# Nanobody variants against a Vibrio helix-turn-helix regulator

The target was a helix-turn-helix transcriptional regulator from Vibrio.

Target sequence: MDRFLKISAVPNHLAISKPTLYRWIAQGKFISPIVFGGNTSIIKESELKEYMSRVVAGENRQTITADIEMKRTKKLLAATH

Starting nanobody, numbered sequentially rather than by an antibody scheme: EVQLVESGGGLVQPGRSLTLSCAASGFTLSGRWMGWYRQAPGKQRELVAAINRFGANYADSVKGRFTISRDNAKNSIYLQMNSLRPEDTALYYCAASDEFLGGFDYWGQGTQVTVSS

Computed backbone of the complex, before any changes:
């Protein structure tokens, strides 16, 4: 079972400020949180691990973000089979 | 209040094209998942196309024939349907998600597309 992290916890994990995190999200340089149950926004731990590992490997952050978010919709289409 | 209103459905002959429109109000489309579902009589509703801020994905049954697009200025999405077949006959719904995997939370009323000789 994949684990969820509240988006509010992510700045501390990354050693950045909350405004910096949201600026990166708006710029397409970090993955968008998933809205869960109205007021709660989360990140999947597996997606964060993929993101961080690829950042450390030197990949472009916008490319990593696009790949992860496009997999979300591809998986949704596959689930309708 | 979120509203999704579809239009552009109708009766067309096989091999022809049709463009569906979906206008959203009460929220901005930017950054959200949007999609087109269809439901034929006696069948389950199926997702045929989805779009997010990075691009689109399609069901295999419509890939190469259907194109989803977004116009942020009109707060609308479209479905261009080319080379229509009788099996594309269905009620087509526009849907919007809160980005939770497993479904869309907001739906339009639907627009009927009928492909028949």
């Amino acid at each position: 079972m994949d684990r969820f992290l509240k988006i509010s916890a992510v700045p501390n994990h990354l050693a950045i400020s909350k405004p910096t995190l949201y600026r990166w999200i708006a710029q397409g340089k970090f993955i968008s949180p998933i809205v869960f149950g109205g007021n709660t926004s989360i990140i999947k731990e597996s997606e964060l691990k993929e993101y961080m590992s690829r950042v450390v490997a030197g990949e472009n952050r916008q490319t990593i973000t696009a790949d992860i978010e496009m997999k979300r919709t591809k998986k949704l289409l596959a689930a309708t089979h | 209040e979120v509203q999704l209103v579809e239009s552009g459905g109708g009766l067309v002959q096989p091999g022809r094209s049709l463009t569906l429109s979906c206008a959203a109000s009460g929220f901005t489309l930017s950054g959200r998942w949007m999609g087109w579902y269809r439901q034929a009589p006696g069948k389950q509703r199926e997702l045929v196309a989805a779009i997010n801020r990075f691009g689109a994905n399609y069901a295999d049954s419509v890939k190469g024939r259907f194109t989803i697009s977004r116009d942020n200025a009109k707060n609308s999405i479209y479905l261009q349907m080319n080379s229509l077949r009788p099996e594309d006959t269905a009620l087509y719904y526009c849907a919007a998600s809160d980005e939770f995997l497993g479904g869309f939370d907001y739906w339009g009323q639907g627009t009927q597309v009928t492909v028949s000789s």

Every complex structure here was predicted, and every effect on binding was computed from it, not measured.

## CDR3 beside the target strand

The first trial put leucine in place of Gly102 in the binder's CDR3, and predicted affinity was conserved. Glycine had only grazed the target's Leu76. Leucine packed against target Ile34 and Arg72, and its backbone hydrogen-bonded to those of Pro33 and Val35, along a short target strand. The binder's Phe104 lost its contact with Leu76, which may have offset these gains. The starting sequence remained the working design.

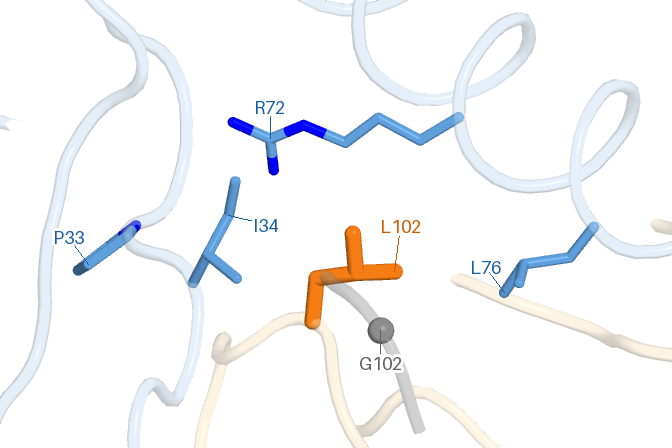
Leucine in place of Gly102 near target Pro33, Ile34, Arg72 and Leu76, with the old binder laid onto the new pose (old side chain gray, new orange, target residues blue). Throughout, dashed lines are the polar contacts of just the one model drawn; some don't hold up in repeat predictions, and the text doesn't count them.

Next came phenylalanine in place of Gly102, and modelled binding was stronger than the working design's. It made the same backbone hydrogen bonds as leucine but reached target Leu76 as well as Ile34 and Arg72. Nearby, the binder's Phe100 gained a backbone hydrogen bond to target Ser32, and its Leu101 met target Pro33. Since backbone pairing had not been enough with leucine, I infer that the larger, flat ring filled the site better and helped seat the loop. Phe102 was carried forward.

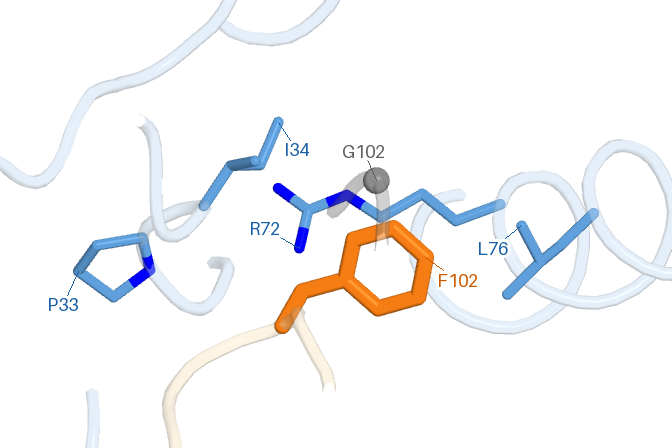
Phenylalanine in place of Gly102 near target Pro33, Ile34, Arg72 and Leu76, with the old binder laid onto the new pose.

As I read the prediction, glutamine in place of Gly103 was a large loss for binding. Glycine had made no consistent contact, whereas glutamine lay against target Val35. However, the binder's Leu101 came off target Pro33, and its Phe102 came off Ile34. Glycine allows backbone shapes that other residues find costly, so it may have been needed to position those neighbours. It stayed in the working design.

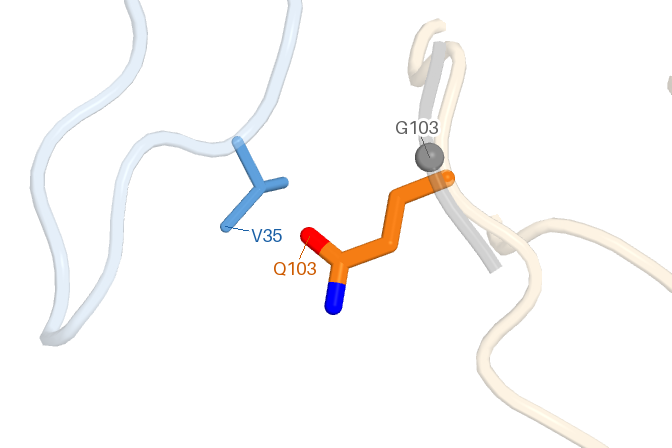
Glutamine in place of Gly103, with target Val35.

## CDR2 against the target helices

Introduced into CDR2, threonine in place of Arg53 severely compromised predicted affinity. Arginine had formed a salt bridge with target Glu69 and hydrogen bonds to Ser32 and the backbones of Ile25 and Phe30, linking separate stretches of the target. The variant could not be placed reliably, so its contacts are unknown. A short, neutral side chain presumably could not span that network, and the edit was dropped.

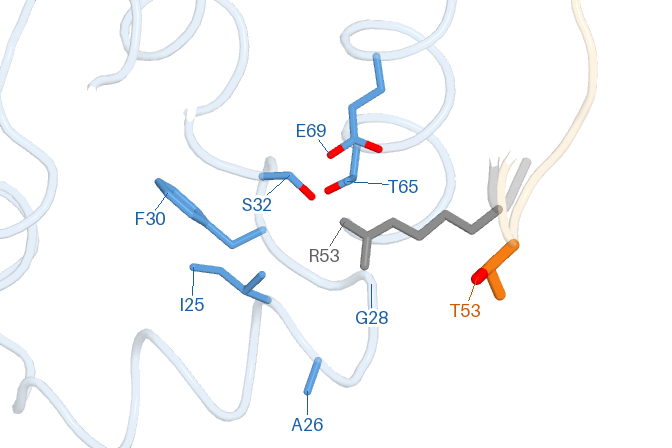
Threonine in place of Arg53, with target residues including Ile25, Phe30, Ser32 and Glu69.

The next variant had tyrosine in place of Phe54 and valine in place of Asn57, and its computed binding was far weaker than the working design's. Phe54 had rested on target Thr65, Ala66, Glu69 and Met70, and Asn57 on Thr73, Lys74 and Leu77, further along that helical surface. No dependable pose emerged. The added hydroxyl may have been hard to accommodate, or branched valine may have strained the loop, but the trial could not separate the two. Neither was kept.

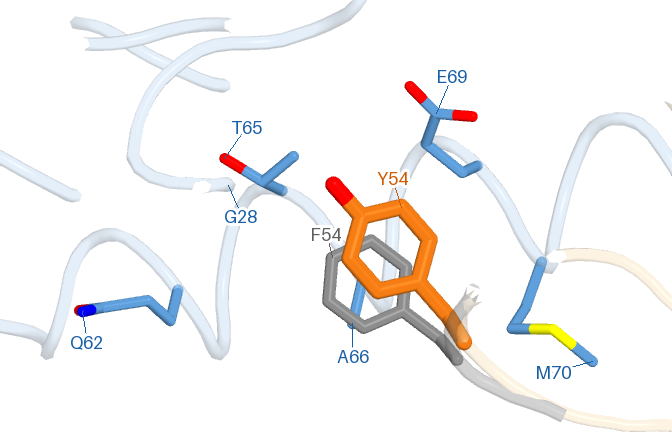
Tyrosine in place of Phe54, with target residues including Thr65, Ala66, Glu69 and Met70.

## The loops around target Ser32 and Pro33

By my reading, lysine in place of Leu101 in CDR3 was a predicted gain for binding. Leucine had touched target Pro33 and Val35, while lysine kept only Val35. Hydrogen bonds from binder Arg53 to target Phe30 and from binder Phe100 to target Ser32 also disappeared, so the contacts did not explain the gain. Perhaps lysine suited a partly exposed site, packing with its hydrocarbon stem while its charge stayed in water. Lys101 joined the working design.

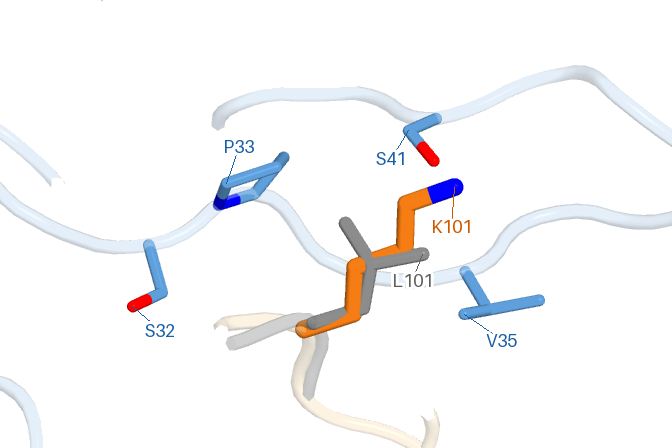
Lysine in place of Leu101, with target Ser32, Pro33, Val35 and Ser41.

Introduced together, glutamine in place of Asn57 and leucine in place of Lys101 badly compromised expected affinity. Asparagine had lain against target Thr73 and Lys74. The longer glutamine traded Lys74 for packing and a backbone hydrogen bond at Met70, while leucine recovered target Pro33. The binder's Trp33 and Leu47 lost hydrogen bonds to target Thr73 and Thr80, respectively. Undoing the favorable lysine probably accounted for part of the loss, leaving glutamine's share uncertain. Both edits were discarded.

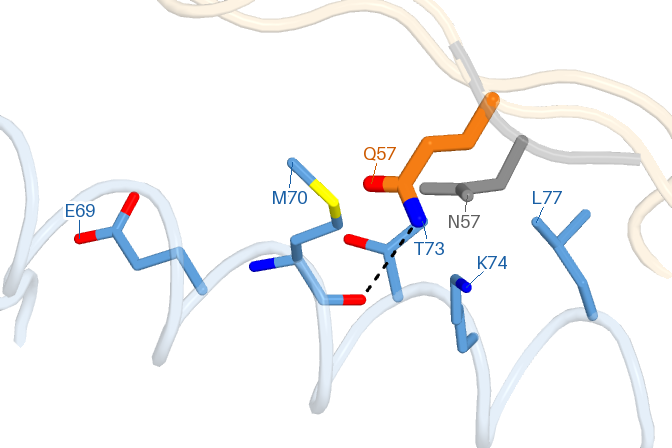
Glutamine in place of Asn57, with target Glu69, Met70, Thr73, Lys74 and Leu77.

With serine in place of Arg53, modelled binding was much weaker than that of the working design. As with threonine, there was no trustworthy pose. Serine can hydrogen-bond, but it lacks the charge to pair with target Glu69 and probably the reach to join Ile25 and Ser32. Polarity alone seemed insufficient here, and arginine stayed.

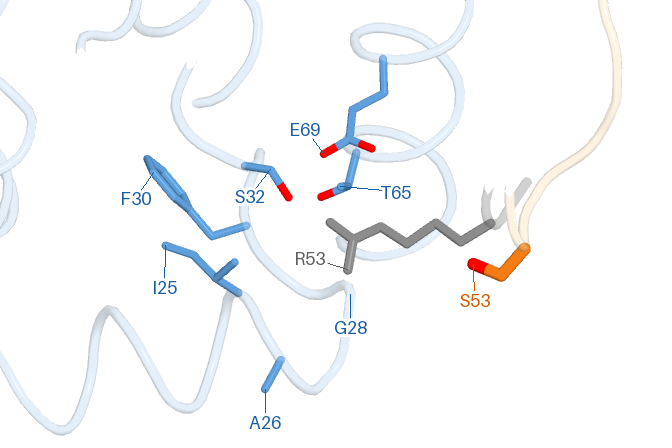
Serine in place of Arg53, with target residues including Ile25, Phe30, Ser32 and Glu69.

Leucine in place of Trp33 in CDR1, with glutamine in place of Asp105 in CDR3, amounted to a gain for predicted binding. Tryptophan had contacted target Ser32 and Glu69 and hydrogen-bonded to Thr73, whereas leucine only brushed Thr73. Glutamine packed against target Val35, which aspartate had scarcely reached. The binder's Asn52 and Arg53 gained hydrogen bonds to the backbones of target Glu69 and Phe30, and its Lys101 picked up target Pro33, although its Phe104 slipped off Leu76.

Removing the bulky indole may have let the loops settle, and a longer, neutral side chain may have suited hydrophobic Val35 better than a carboxylate. Neither edit was tested alone, and both were carried forward.

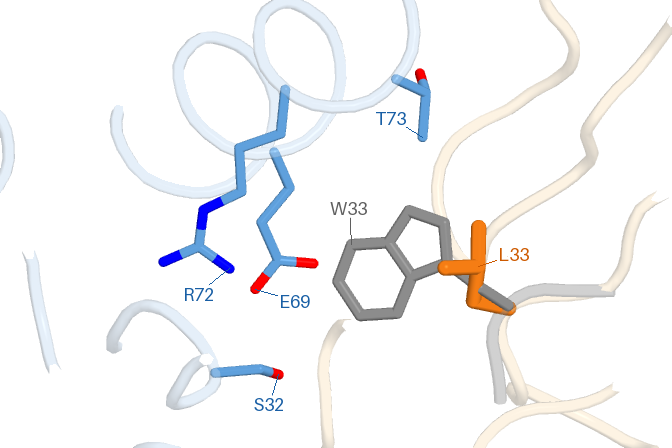
Leucine in place of Trp33, with target Ser32, Glu69, Arg72 and Thr73.

Putting glutamate in place of Arg53 and arginine in place of Lys101 left computed affinity heavily compromised. The pose shifted, and neither new residue held a consistent contact. The Arg53 network was gone, as were Lys101's packing against target Pro33 and Val35 and its hydrogen bond to Ser41. I suspect repulsion between the new glutamate and target Glu69 contributed, though the trial did not isolate it. The pair was not kept.

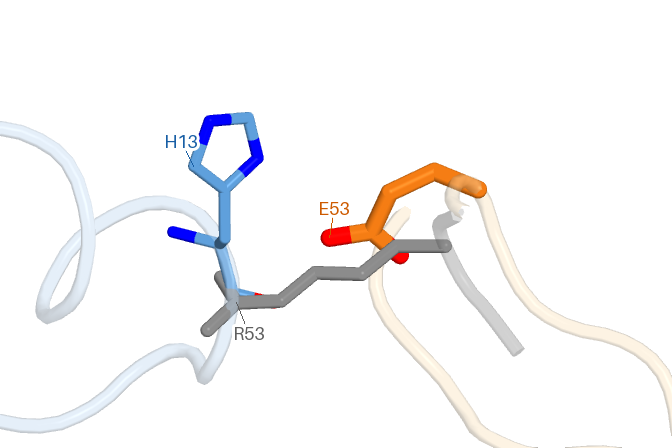
Glutamate in place of Arg53 with target His13, the old binder laid onto the new pose.

## The helical face and its margins

The variant with serine in place of Leu33 and tyrosine in place of Phe104 was predicted to bind more weakly than the working design. Serine lost leucine's faint contact with target Thr73, and tyrosine, like phenylalanine, only skimmed target Leu76. Such small changes explained little. The cost may have been indirect, since binder Asn52 lost its hydrogen bond and binder Lys101 left target Pro33. Both edits were dropped.

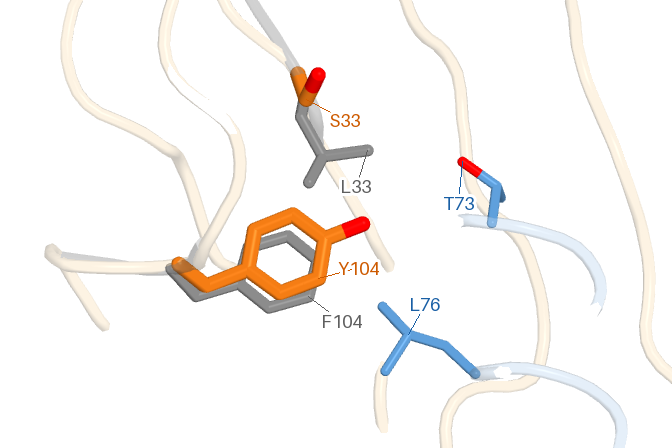
Tyrosine in place of Phe104 and serine in place of Leu33, with target Thr73 and Leu76.

To my eye, threonine in place of Asn52 with leucine in place of Phe100 was a non-event for modelled binding. Threonine exchanged a hydrogen bond to the backbone of target Glu69 for packing against Met70. Leucine covered target Ile25 and Ala26 as phenylalanine had, suggesting that this small hydrophobic patch did not require a ring. The working design was unchanged.

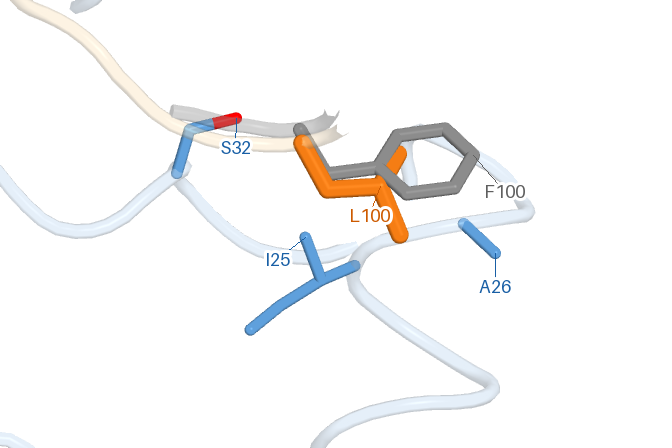
Leucine in place of Phe100, with target Ile25, Ala26 and Ser32.

Introduced into CDR2, tryptophan in place of Phe54 and tyrosine in place of Gly55 compromised predicted affinity. Tryptophan kept most of phenylalanine's partners but swapped target Met70 for Gly28. Where glycine had hardly met the target, tyrosine packed against and hydrogen-bonded to Glu69, Met70 and Thr73. Yet the binder's Leu47, Asn52 and Arg53 lost existing hydrogen bonds, with Arg53 finding a new one to target Ala26. The added bulk may have disturbed the overall fit more than the new contacts repaid, and neither edit was retained.

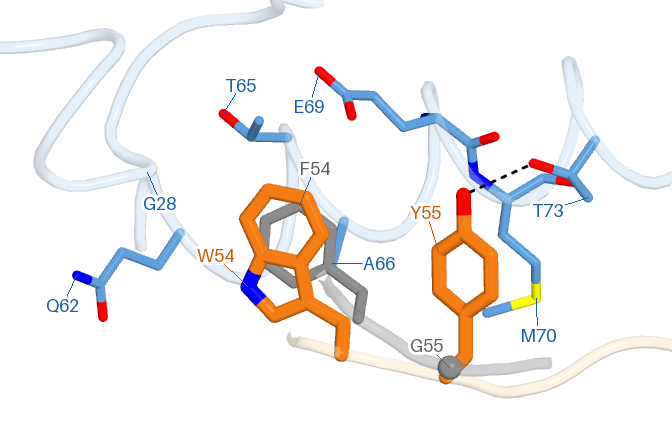
Tryptophan in place of Phe54 and tyrosine in place of Gly55, with target residues including Gly28, Glu69, Met70 and Thr73.

For threonine in place of Ala56, expected binding was on par with the working design's. Both residues only brushed target Met70, so this CDR2 side chain probably sat too far out to matter much. Elsewhere, binder Phe104 regained target Leu76 while binder Asn52 lost its hydrogen bond. Alanine remained.

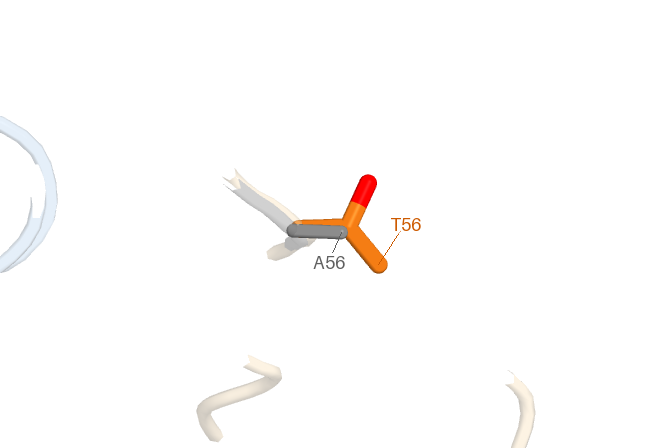
Threonine in place of Ala56, with no target residue near enough to draw.

I read phenylalanine in place of Tyr58, paired with leucine in place of Phe102, as a predicted loss for binding. Either ring at CDR2 position 58 made only glancing contact with target Leu77. Leucine at 102 kept target Ile34 but lost Arg72 and the backbone pairing with Pro33 and Val35, and binder Phe100 came away from target Ile25 and Ala26. Given the earlier single edits at 102, leucine was the likelier cause, though an effect at 58 could not be excluded. The pair was set aside.

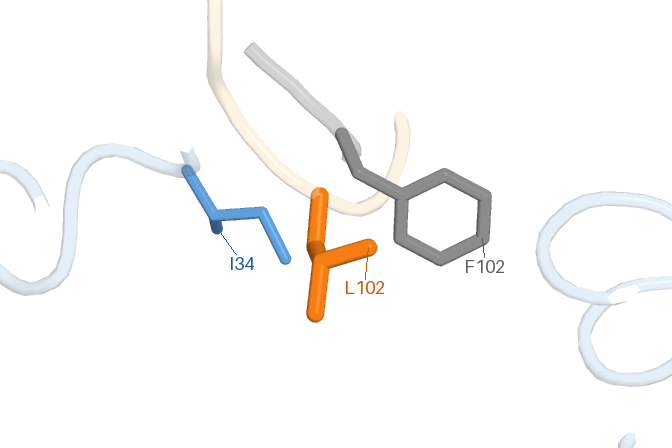
Leucine in place of Phe102 with target Ile34, the old binder laid onto the new pose.

With glycine in place of Asn57, computed affinity was conserved. Asparagine had hydrogen-bonded to target Thr73 and packed against it, Lys74 and Leu77, whereas glycine merely grazed Leu77. Binder Leu47 also lost its hydrogen bond to target Thr80, while binder Phe104 gained target Leu76. The contacts did not readily explain the tie. Asparagine and glycine both tolerate unusual backbone angles, so loop shape may have mattered more than side-chain contacts. Asn57 stayed.

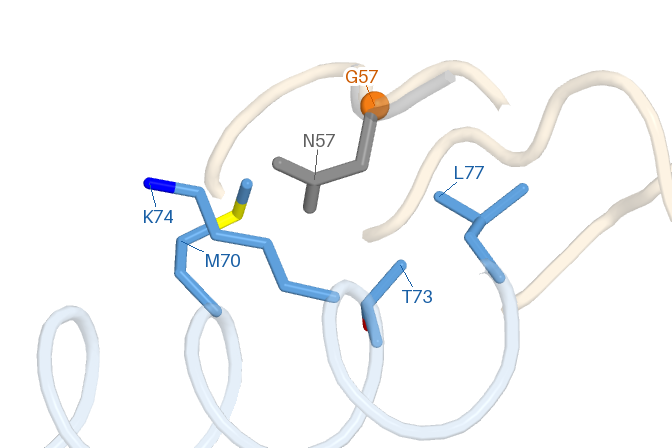
Glycine in place of Asn57, with target Met70, Thr73, Lys74 and Leu77.

## The interface as a whole

The best design overall carried Leu33, Lys101, Phe102 and Gln105. It was predicted to bind far better than the start, with a confidently modelled interface.

Its sequence: EVQLVESGGGLVQPGRSLTLSCAASGFTLSGRLMGWYRQAPGKQRELVAAINRFGANYADSVKGRFTISRDNAKNSIYLQMNSLRPEDTALYYCAASDEFKFGFQYWGQGTQVTVSS

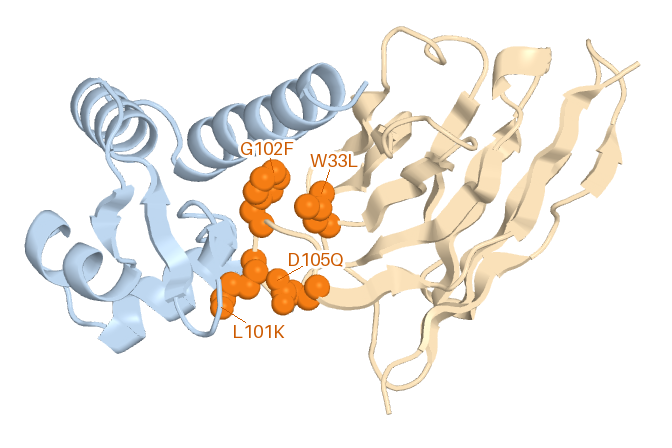
The whole final complex, with the target pale blue, the binder pale orange and the side chains that differ from the start as orange spheres.

The predictions favored two anchors on the binder. One was arginine at 53, long and positively charged, joining target Glu69 to Ser32 and the backbones of Ile25 and Phe30. The other was phenylalanine at 102, with its ring against target Ile34 and Arg72 and its backbone paired with Pro33 and Val35.

Around these, the binder's Phe54 covered the target helix from Thr65 to Met70, and its framework Leu47 covered target Leu76, Leu77 and Thr80, though Leu47 was never varied. Near target Val35, the predictions preferred lysine to leucine at 101, and they favored glutamine at 105 in combination with leucine at 33. A hydrophobic residue at 100 served target Ile25 and Ala26, while binder positions 52 and 56 accepted threonine and 57 accepted glycine.

The predictions argued against short or acidic residues at 53, smaller residues at 102 and glutamine in place of Gly103. Less certainly, because those edits came in pairs, they also disfavored extra bulk at 54 and 55, and valine or glutamine at 57. Added contacts were a poor guide on their own, so check what each edit does to the fit of the neighbouring loops.